The target is a putative nickel-responsive regulator.

Target sequence: MSCLWKDIKPADTNILPMGKIIRAGVSFPEELLKSFDEIVEELNLGSRSRGIQEAMRTFISLNAWRLPGNQELAGAILIHYSHEERGLDERLIDVQHEFLDIIPSMMHIHLSEDSCLQIIVVRGKASRVRELIKELRRVGKLKQLNHLLIPTY

Starting nanobody, numbered sequentially rather than by an antibody scheme: ELQLVESGGGLVQAGGSLTVSCAASGRGGRIVFWGWSRQAPGKERELVAGIDDGGRIKYADSVKGRFTISRDNAKNTLYLQMNSLKPEDTAMYYCAAYVVYDLSEGTKDYIYYWGQGTQVTVSG

Co-folded model of the target and the binder:
């Protein structure tokens, strides 16, 4: 799937009192669409089309870190990892020292005897946030790295 | 809460030397990283030098061999000795400390504190 839509046209007035609409065909695994439709109904979104638009907006937001390098972003990076790798805590924190310009704070949570979660608050340019994510992934074996970032025009 | 106060900035000729210092005060928390960043007009803030609670020291490539960071635990003060200064070292120098607080069993909060900065201007 491409992250870019190439057939975007300038907004025009059409017969319907709405902005420009582009129609495209898509296909889905049955169970995925069934689960999606249940959520659309539960959230009272009105239609499958509106639900898909919301899903597309959410996907774009989750990938905002891919925006142009000078775009300001804010949000959080979540890192789930195991204590089994020695020095991982320290190495994760050492990376954060290199990015003090974009990290106002971090919360460390001990989830179990074997696992921790770090919630790293970030605010800065997309290029710096991308570097931070890359360096965090290099530190060692992580269970998960997730992020939620929004542009701060 | 931690407070950081920088001092020692000023005007100096190219090739000269200057020491800036950062006094920390306040209660609670433990400093796990203490360092200097700088920001020149129109540029982004960059880490210049830092020292962690284990004594490991880092320098930016642009200052290695010219700058020396140290801390005095008795005075709770961080120092940056700057030698062989160049016009491109002109910037506002900020002290920053990464402080850990224990909140509840298994949860810690890490917060960066920043000073207000001290201006270093290198002429020539």
């Amino acid at each position: 799937m491409s992250c870019l839509w190439k057939d975007i046209k300038p907004a025009d007035t059409n017969i319907l009192p709405m902005g420009k609409i582009i129609r495209a065909g898509v296909s889905f695994p049955e169970e995925l669409l069934k689960s999606f439709d249940e959520i659309v109904e539960e959230l009272n979104l009105g239609s499958r089309s509106r639900g898909i638009q919301e899903a597309m907006r959410t996907f774009i937001s989750l990938n905002a870190w891919r925006l142009p390098g000078n775009q300001e972003l804010a949000g959080a990076i979540l890192i789930h990892y195991s204590h089994e790798e020695r020095g991982l805590d320290e190495r994760l924190i050492d990376v954060q020292h290199e990015f003090l310009d974009i990290i106002p704070s971090m919360m460390h949570i001990h989830l179990s005897e074997d696992s921790c979660l770090q919630i790293i608050v970030v605010r800065g340019k997309a290029s710096r946030v991308r570097e931070l994510i890359k360096e965090l992934r290099r530190v060692g074996k992580l269970k998960q790295l997730n992020h939620l970032l929004i542009p701060t025009y | 809460e931690l407070q950081l106060v920088e001092s020692g900035g000023g005007l100096v000729q190219a090739g000269g030397s200057l020491t800036v210092s950062c006094a920390a005060s306040g209660r609670g928390g433990r400093i796990v990283f203490w360092g200097w960043s700088r920001q020149a007009p129109g540029k982004e803030r960059e880490l210049v030098a830092g020292i962690d609670d284990g004594g490991r020291i880092k320098y930016a490539d642009s200052v290695k061999g010219r700058f020396t960071i140290s801390r005095d635990n008795a005075k709770n003060t961080l120092y940056l000795q700057m030698n062989s200064l160049k016009p491109e070292d002109t910037a506002m120098y900020y002290c920053a400390a990464y402080v850990v607080y224990d909140l509840s069993e298994g949860t810690k909060d890490y917060i960066y504190y920043w000073g207000q900065g001290t201006q270093v201007t290198v002429s020539g």

All structures and outcomes here come from computational prediction, and none has been confirmed by experiment.

## Round 1: Thr107 and Tyr110

Two edits fall in the binder's CDR3 loop: Thr107 to Arg and Tyr110 to Trp. Thr107 rests on target Met107, while Tyr110 lies against target Ile93, Met106 and His108 and pairs its backbone with that of Met106.

The variant ranks far lower than the start and is dropped. It cannot be placed reliably on the target. The bulkier Trp may fit poorly where Tyr sits, but the pairing prevents blaming either edit alone.

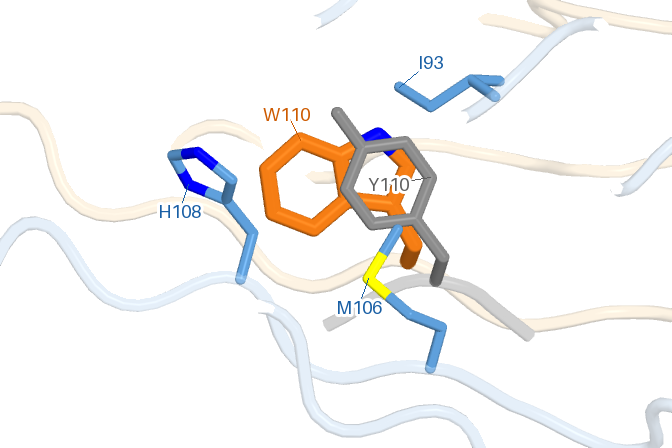
Tyr110 to Trp is overlaid on the earlier pose near target Ile93, Met106 and His108, with the old side chain gray, the new one orange and target residues blue. Here and below, any dashes link polar atoms that lie close in one sampled model; the text counts only contacts that most of the models share.

## Round 2: Phe33

In CDR1, the edit Phe33 to Val replaces a ring that leans on His97 of a target helix.

This is expected to hurt badly, so Phe stays. No dependable binding arrangement emerges, perhaps because short, branched Val cannot cover the histidine as a flat ring does.

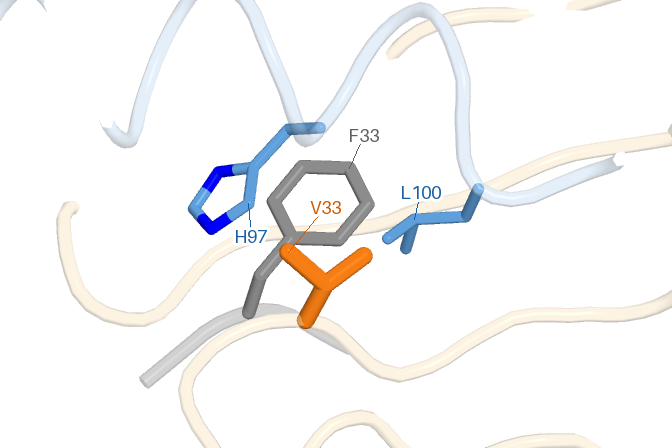
Phe33 to Val is shown with target His97 and Leu100.

## Round 3: Tyr98 and Ile111

The edits, both in CDR3, are Tyr98 to Gln and Ile111 to Asn. Tyr98 contacts target Ile93 and His97 and hydrogen-bonds to Gln96, whereas Ile111 only grazes target Pro104 and Ser105.

The variant scores about level with the start, and neither edit is kept. Gln98 hydrogen-bonds to target His97, possibly offsetting the lost ring contacts, and Asn111 remains peripheral.

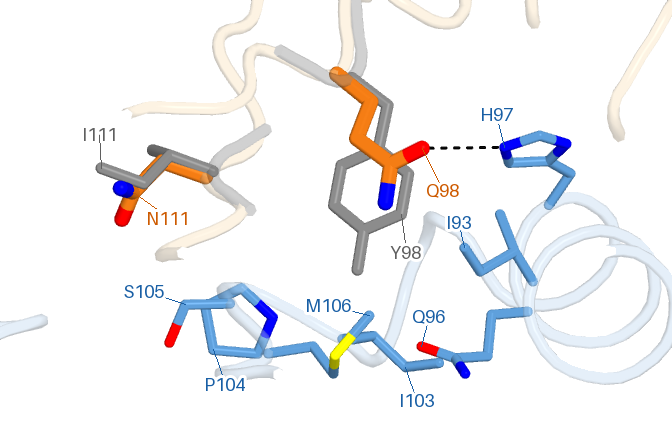
Tyr98 to Gln and Ile111 to Asn appear with target Ile93, Gln96, His97, Pro104 and Ser105.

## Round 4: Asp109

Asp109 to Leu changes a CDR3 residue that only brushes target Met106 and Met107.

The edit is predicted to boost binding greatly, and this becomes the best design so far. Leu touches those methionines just as lightly, so contacts do not explain the gain. It may help to remove a charge beside nonpolar residues, or Leu may better suit the extended backbone of this stretch.

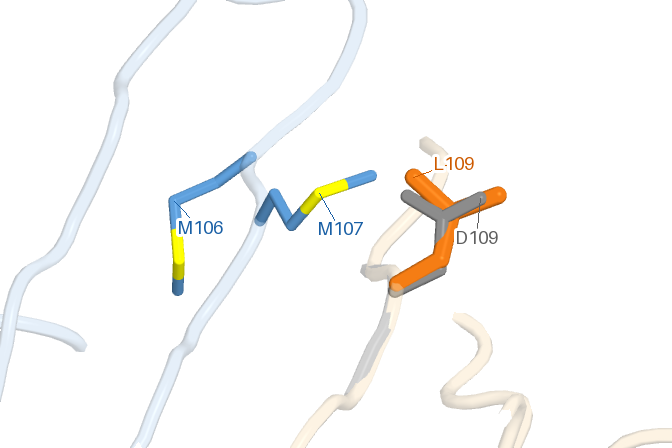
Asp109 to Leu is shown beside target Met106 and Met107.

## Round 5: Arg56

In CDR2, Arg56 to Lys alters the salt-bridge partner of target Asp94.

The variant ranks alongside the best design so far, and Arg stays. Lys forms the same bridge, suggesting that either positive side chain serves.

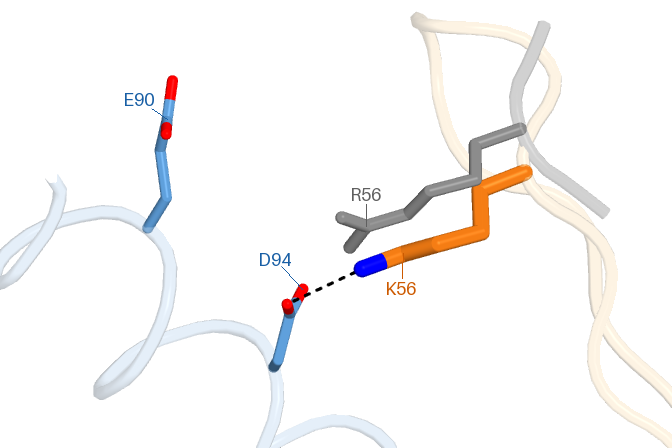
Arg56 to Lys appears with target Glu90 and Asp94.

## Round 6: Lys108

The edit is Lys108 to Ser, where the CDR3 backbone hydrogen-bonds to the backbone of target His108.

Predicted binding is essentially unchanged, and Lys remains. Ser preserves the bond, and binder Tyr112 picks up contact with target Ile103. A contact made through the main chain probably depends little on the side chain.

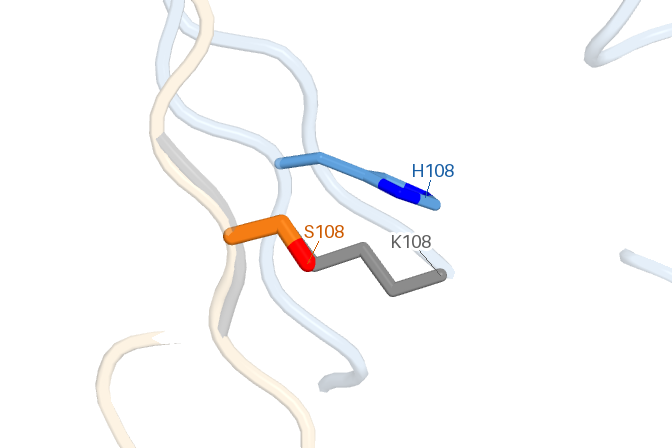
Lys108 to Ser is shown with target His108.

## Round 7: Phe33

Phe33 to Asn puts a small amide in place of the binder ring that meets target His97.

The variant scores far below the best design so far and is discarded. Its position on the target is uncertain, so new contacts cannot be read. Asn presumably lacks the broad surface that Phe supplies.

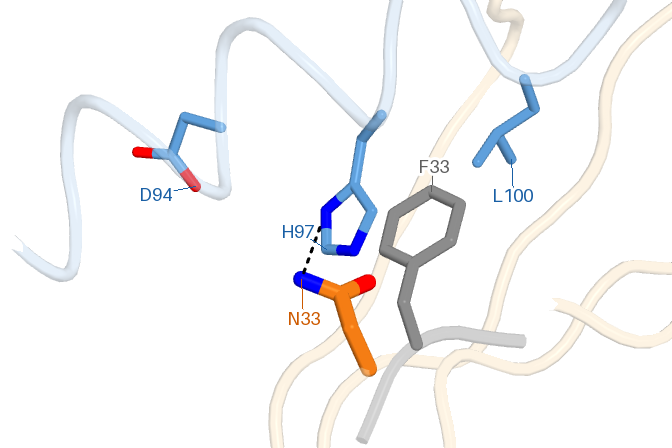
Phe33 to Asn appears with target Asp94, His97 and Leu100.

## Round 8: Tyr112

Tyr112 to Phe removes a hydroxyl from a CDR3 residue that touches target Leu100 and bonds backbone to backbone with target Pro104.

The ranking hardly moves, and the edit is not adopted. Phe retains both interactions and also reaches target Ile103, so the hydroxyl seems dispensable.

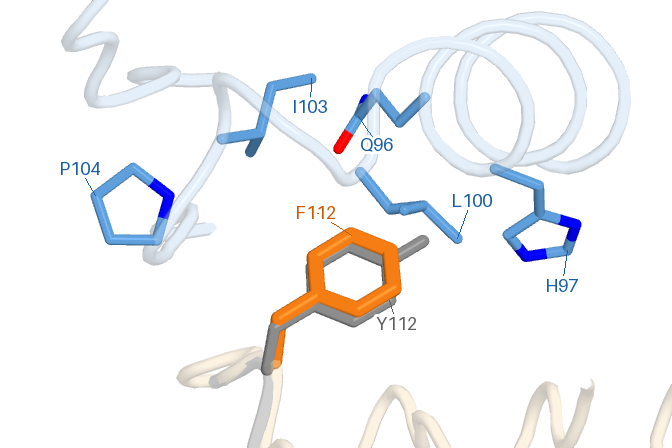
Tyr112 to Phe is shown among target Gln96, His97, Leu100, Ile103 and Pro104.

## Round 9: Gly106

Gly106 to Pro stiffens CDR3 where its backbone hydrogen-bonds to that of target His110.

The variant performs about the same in silico, so Gly stays. Pro keeps the bond and rests against the histidine. Elsewhere, binder Arg45 meets target Asp101, and binder Tyr112 touches target Ile103 and hydrogen-bonds to the His97 backbone. Added contacts evidently need not improve a design.

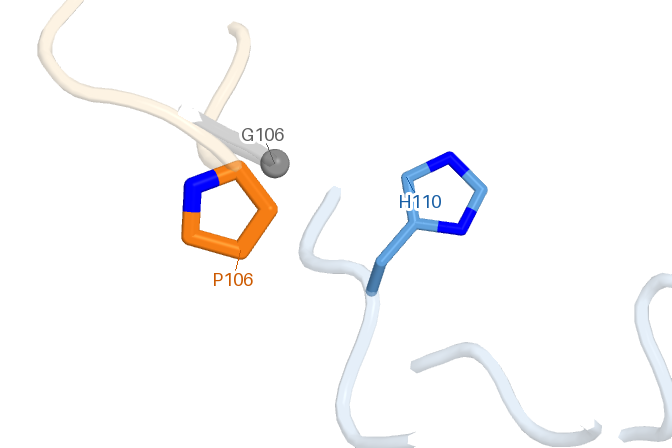
Gly106 to Pro appears beside target His110.

## Round 10: Gly106 and Thr107

This round combines Gly106 to Met with Thr107 to Arg. The binder's Gly106 pairs with the backbone of target His110, and its Thr107 sits on target Met107.

The pair scores level with the best design so far and is set aside. Binder Met106 keeps the backbone bond and leans on target His110, Arg107 contacts target Ile109, and binder Leu103 and Leu109 now cover target Met107. Since Arg107 is tolerated here, Trp110 looks the likelier culprit in round 1, although the accompanying residues differ.

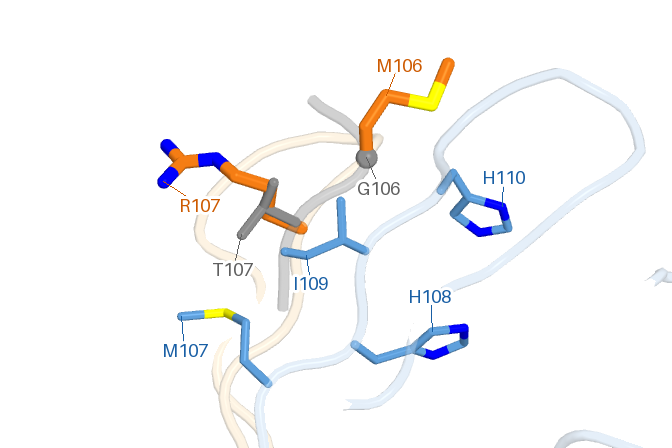
Gly106 to Met and Thr107 to Arg are shown with target Met107, His108, Ile109 and His110.

## Round 11: Phe33

Phe33 to His exchanges the binder ring beside target His97 for a smaller, more polar one.

This is predicted to diminish binding and is not kept. His33 touches target His97 and Leu100. Binder Tyr98 also gains contact with Leu100, while binder Trp114 loses it. A ring may preserve the arrangement, with a polar one less suited to this partly hydrophobic patch.

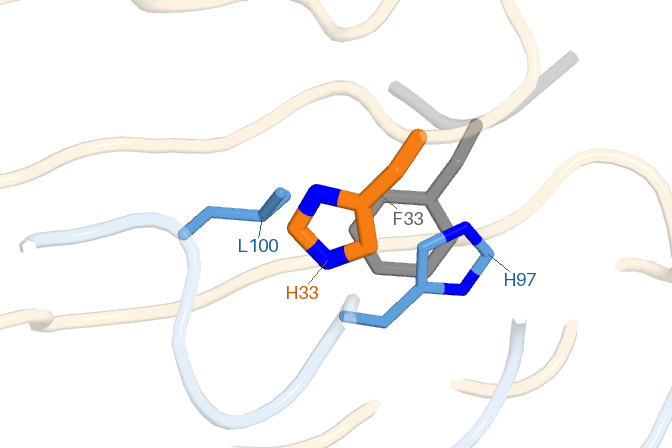
Phe33 to His appears with target His97 and Leu100.

## Round 12: Arg56 and Tyr110

The binder edits are Arg56 to His and Tyr110 to Leu. Arg56 bridges to target Asp94, and Tyr110 nestles among target Ile93, Met106 and His108, with a backbone bond to Met106.

The variant underperforms severely in silico and is dropped. No trustworthy complex is predicted. Mostly neutral His would probably weaken the salt bridge, and Leu offers less surface than Tyr, but their effects cannot be separated.

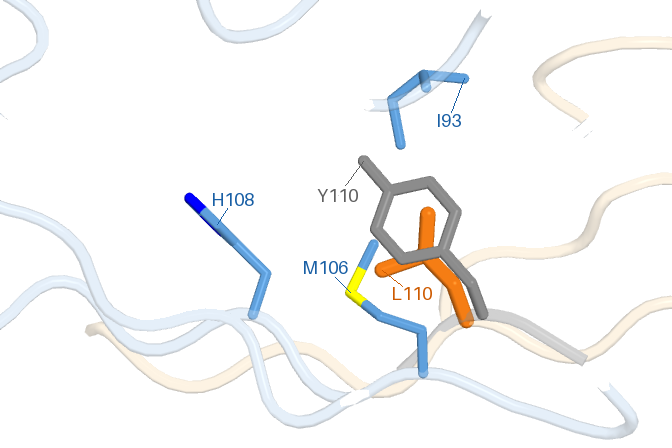
Tyr110 to Leu is shown with target Ile93, Met106 and His108.

## Round 13: Trp34 and Gly54

Trp34 to Met in CDR1 accompanies Gly54 to Arg in CDR2. Neither original residue touches the target consistently.

The variant ranks higher and becomes the best design so far, carrying both edits. Arg54 forms a salt bridge with target Glu90, Met34 still has no lasting target contact, and binder Tyr112 gains contact with target Ile103. The new charge pair is a plausible cause, though an indirect effect of Met34 cannot be excluded.

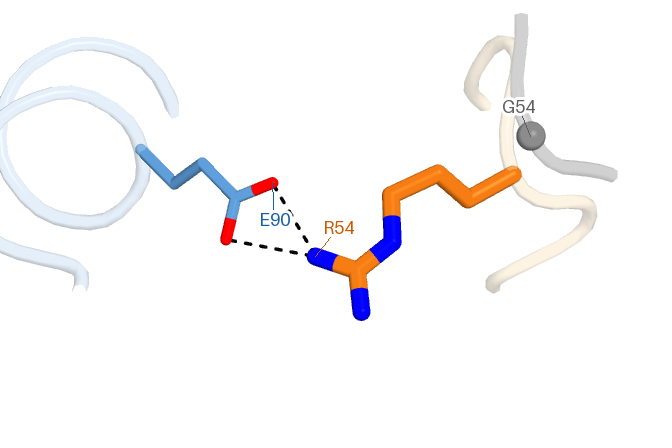
Gly54 to Arg appears with target Glu90.

## Round 14: Tyr112

The edit is Tyr112 to Pro. In the best design so far, this binder tyrosine hydrogen-bonds to target Gln96 and His97, lies against Leu100 and Ile103, and pairs with the Pro104 backbone.

The variant outperforms that design in silico and takes its place. Pro gives up the hydrogen bonds and settles against target Leu100, Ile103 and Pro104. Binder Phe33 and Tyr98 now reach Leu100, while binder Leu47 leaves it and binder Tyr110 loses target His108. A compact, rigid ring may fit this target loop better.

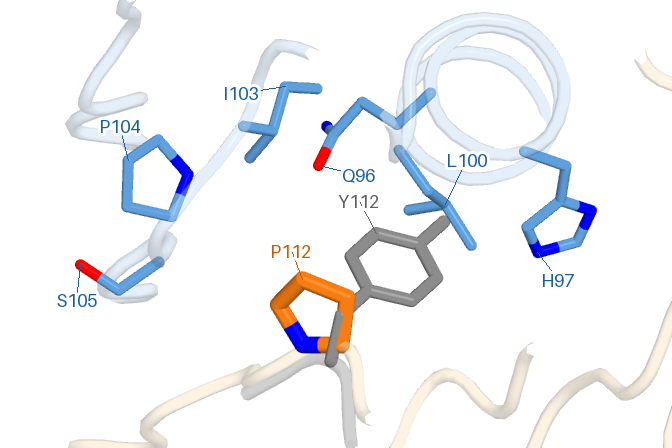
Tyr112 to Pro is shown among target Gln96, His97, Leu100, Ile103, Pro104 and Ser105.

## Round 15: Phe33

Phe33 to Ser shrinks a binder side chain that now spans target His97 and Leu100.

The variant scores below the best design so far, so Phe stays. Ser touches and hydrogen-bonds to His97, and the backbone of binder Met34 bonds to it too, but position 33 no longer reaches Leu100. Polar bonds apparently do not repay the lost nonpolar surface.

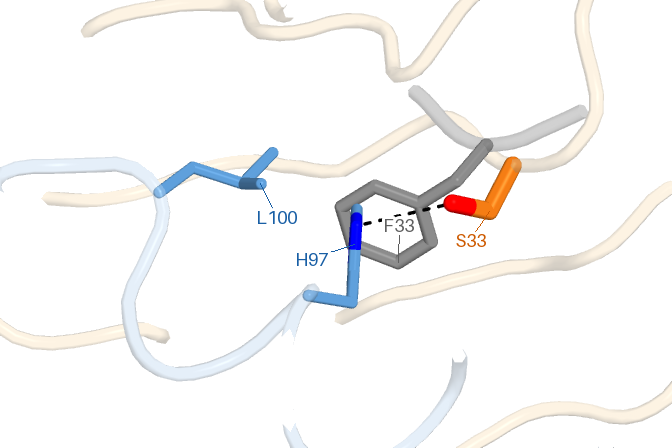
Phe33 to Ser appears with target His97 and Leu100.

## The overall best design

The round 14 design ranks highest, far above the start. It carries Trp34 to Met, Gly54 to Arg, Asp109 to Leu and Tyr112 to Pro.

Its sequence: ELQLVESGGGLVQAGGSLTVSCAASGRGGRIVFMGWSRQAPGKERELVAGIDDRGRIKYADSVKGRFTISRDNAKNTLYLQMNSLKPEDTAMYYCAAYVVYDLSEGTKLYIPYWGQGTQVTVSG

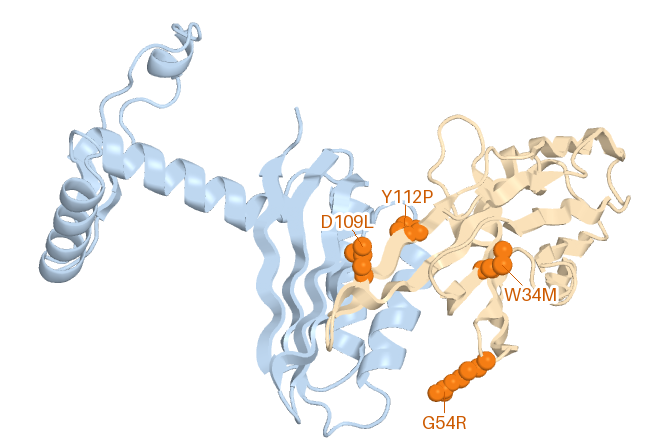
The final complex shows the target in pale blue and the binder in pale orange, with side chains that differ from the start as orange spheres.

## What this target wants

The predictions favor a CDR3 whose backbone at positions 106, 108 and 110 pairs with the target strand at His110, His108 and Met106. Binder positions 106 and 108 tolerate the replacements tried, while 109 strongly prefers Leu to Asp. Tyr is the safer choice at binder position 110, although its replacements come only in paired edits.

Around target His97 and Leu100 and the adjoining loop, they favor nonpolar rings: binder Phe33 and Pro112, with Trp114 alongside. Binder Tyr98 also sits here but appears replaceable by Gln. The target's acidic Glu90, Asp94 and Glu98 are met by the binder's positive Arg54, Arg56 and Lys58. Lys serves equally at 56, and Arg54 is supported only together with Met34.

On the binder, the predictions argue against smaller or more polar residues at 33, Asp at 109, and giving up Tyr110 and the charge at 56 together.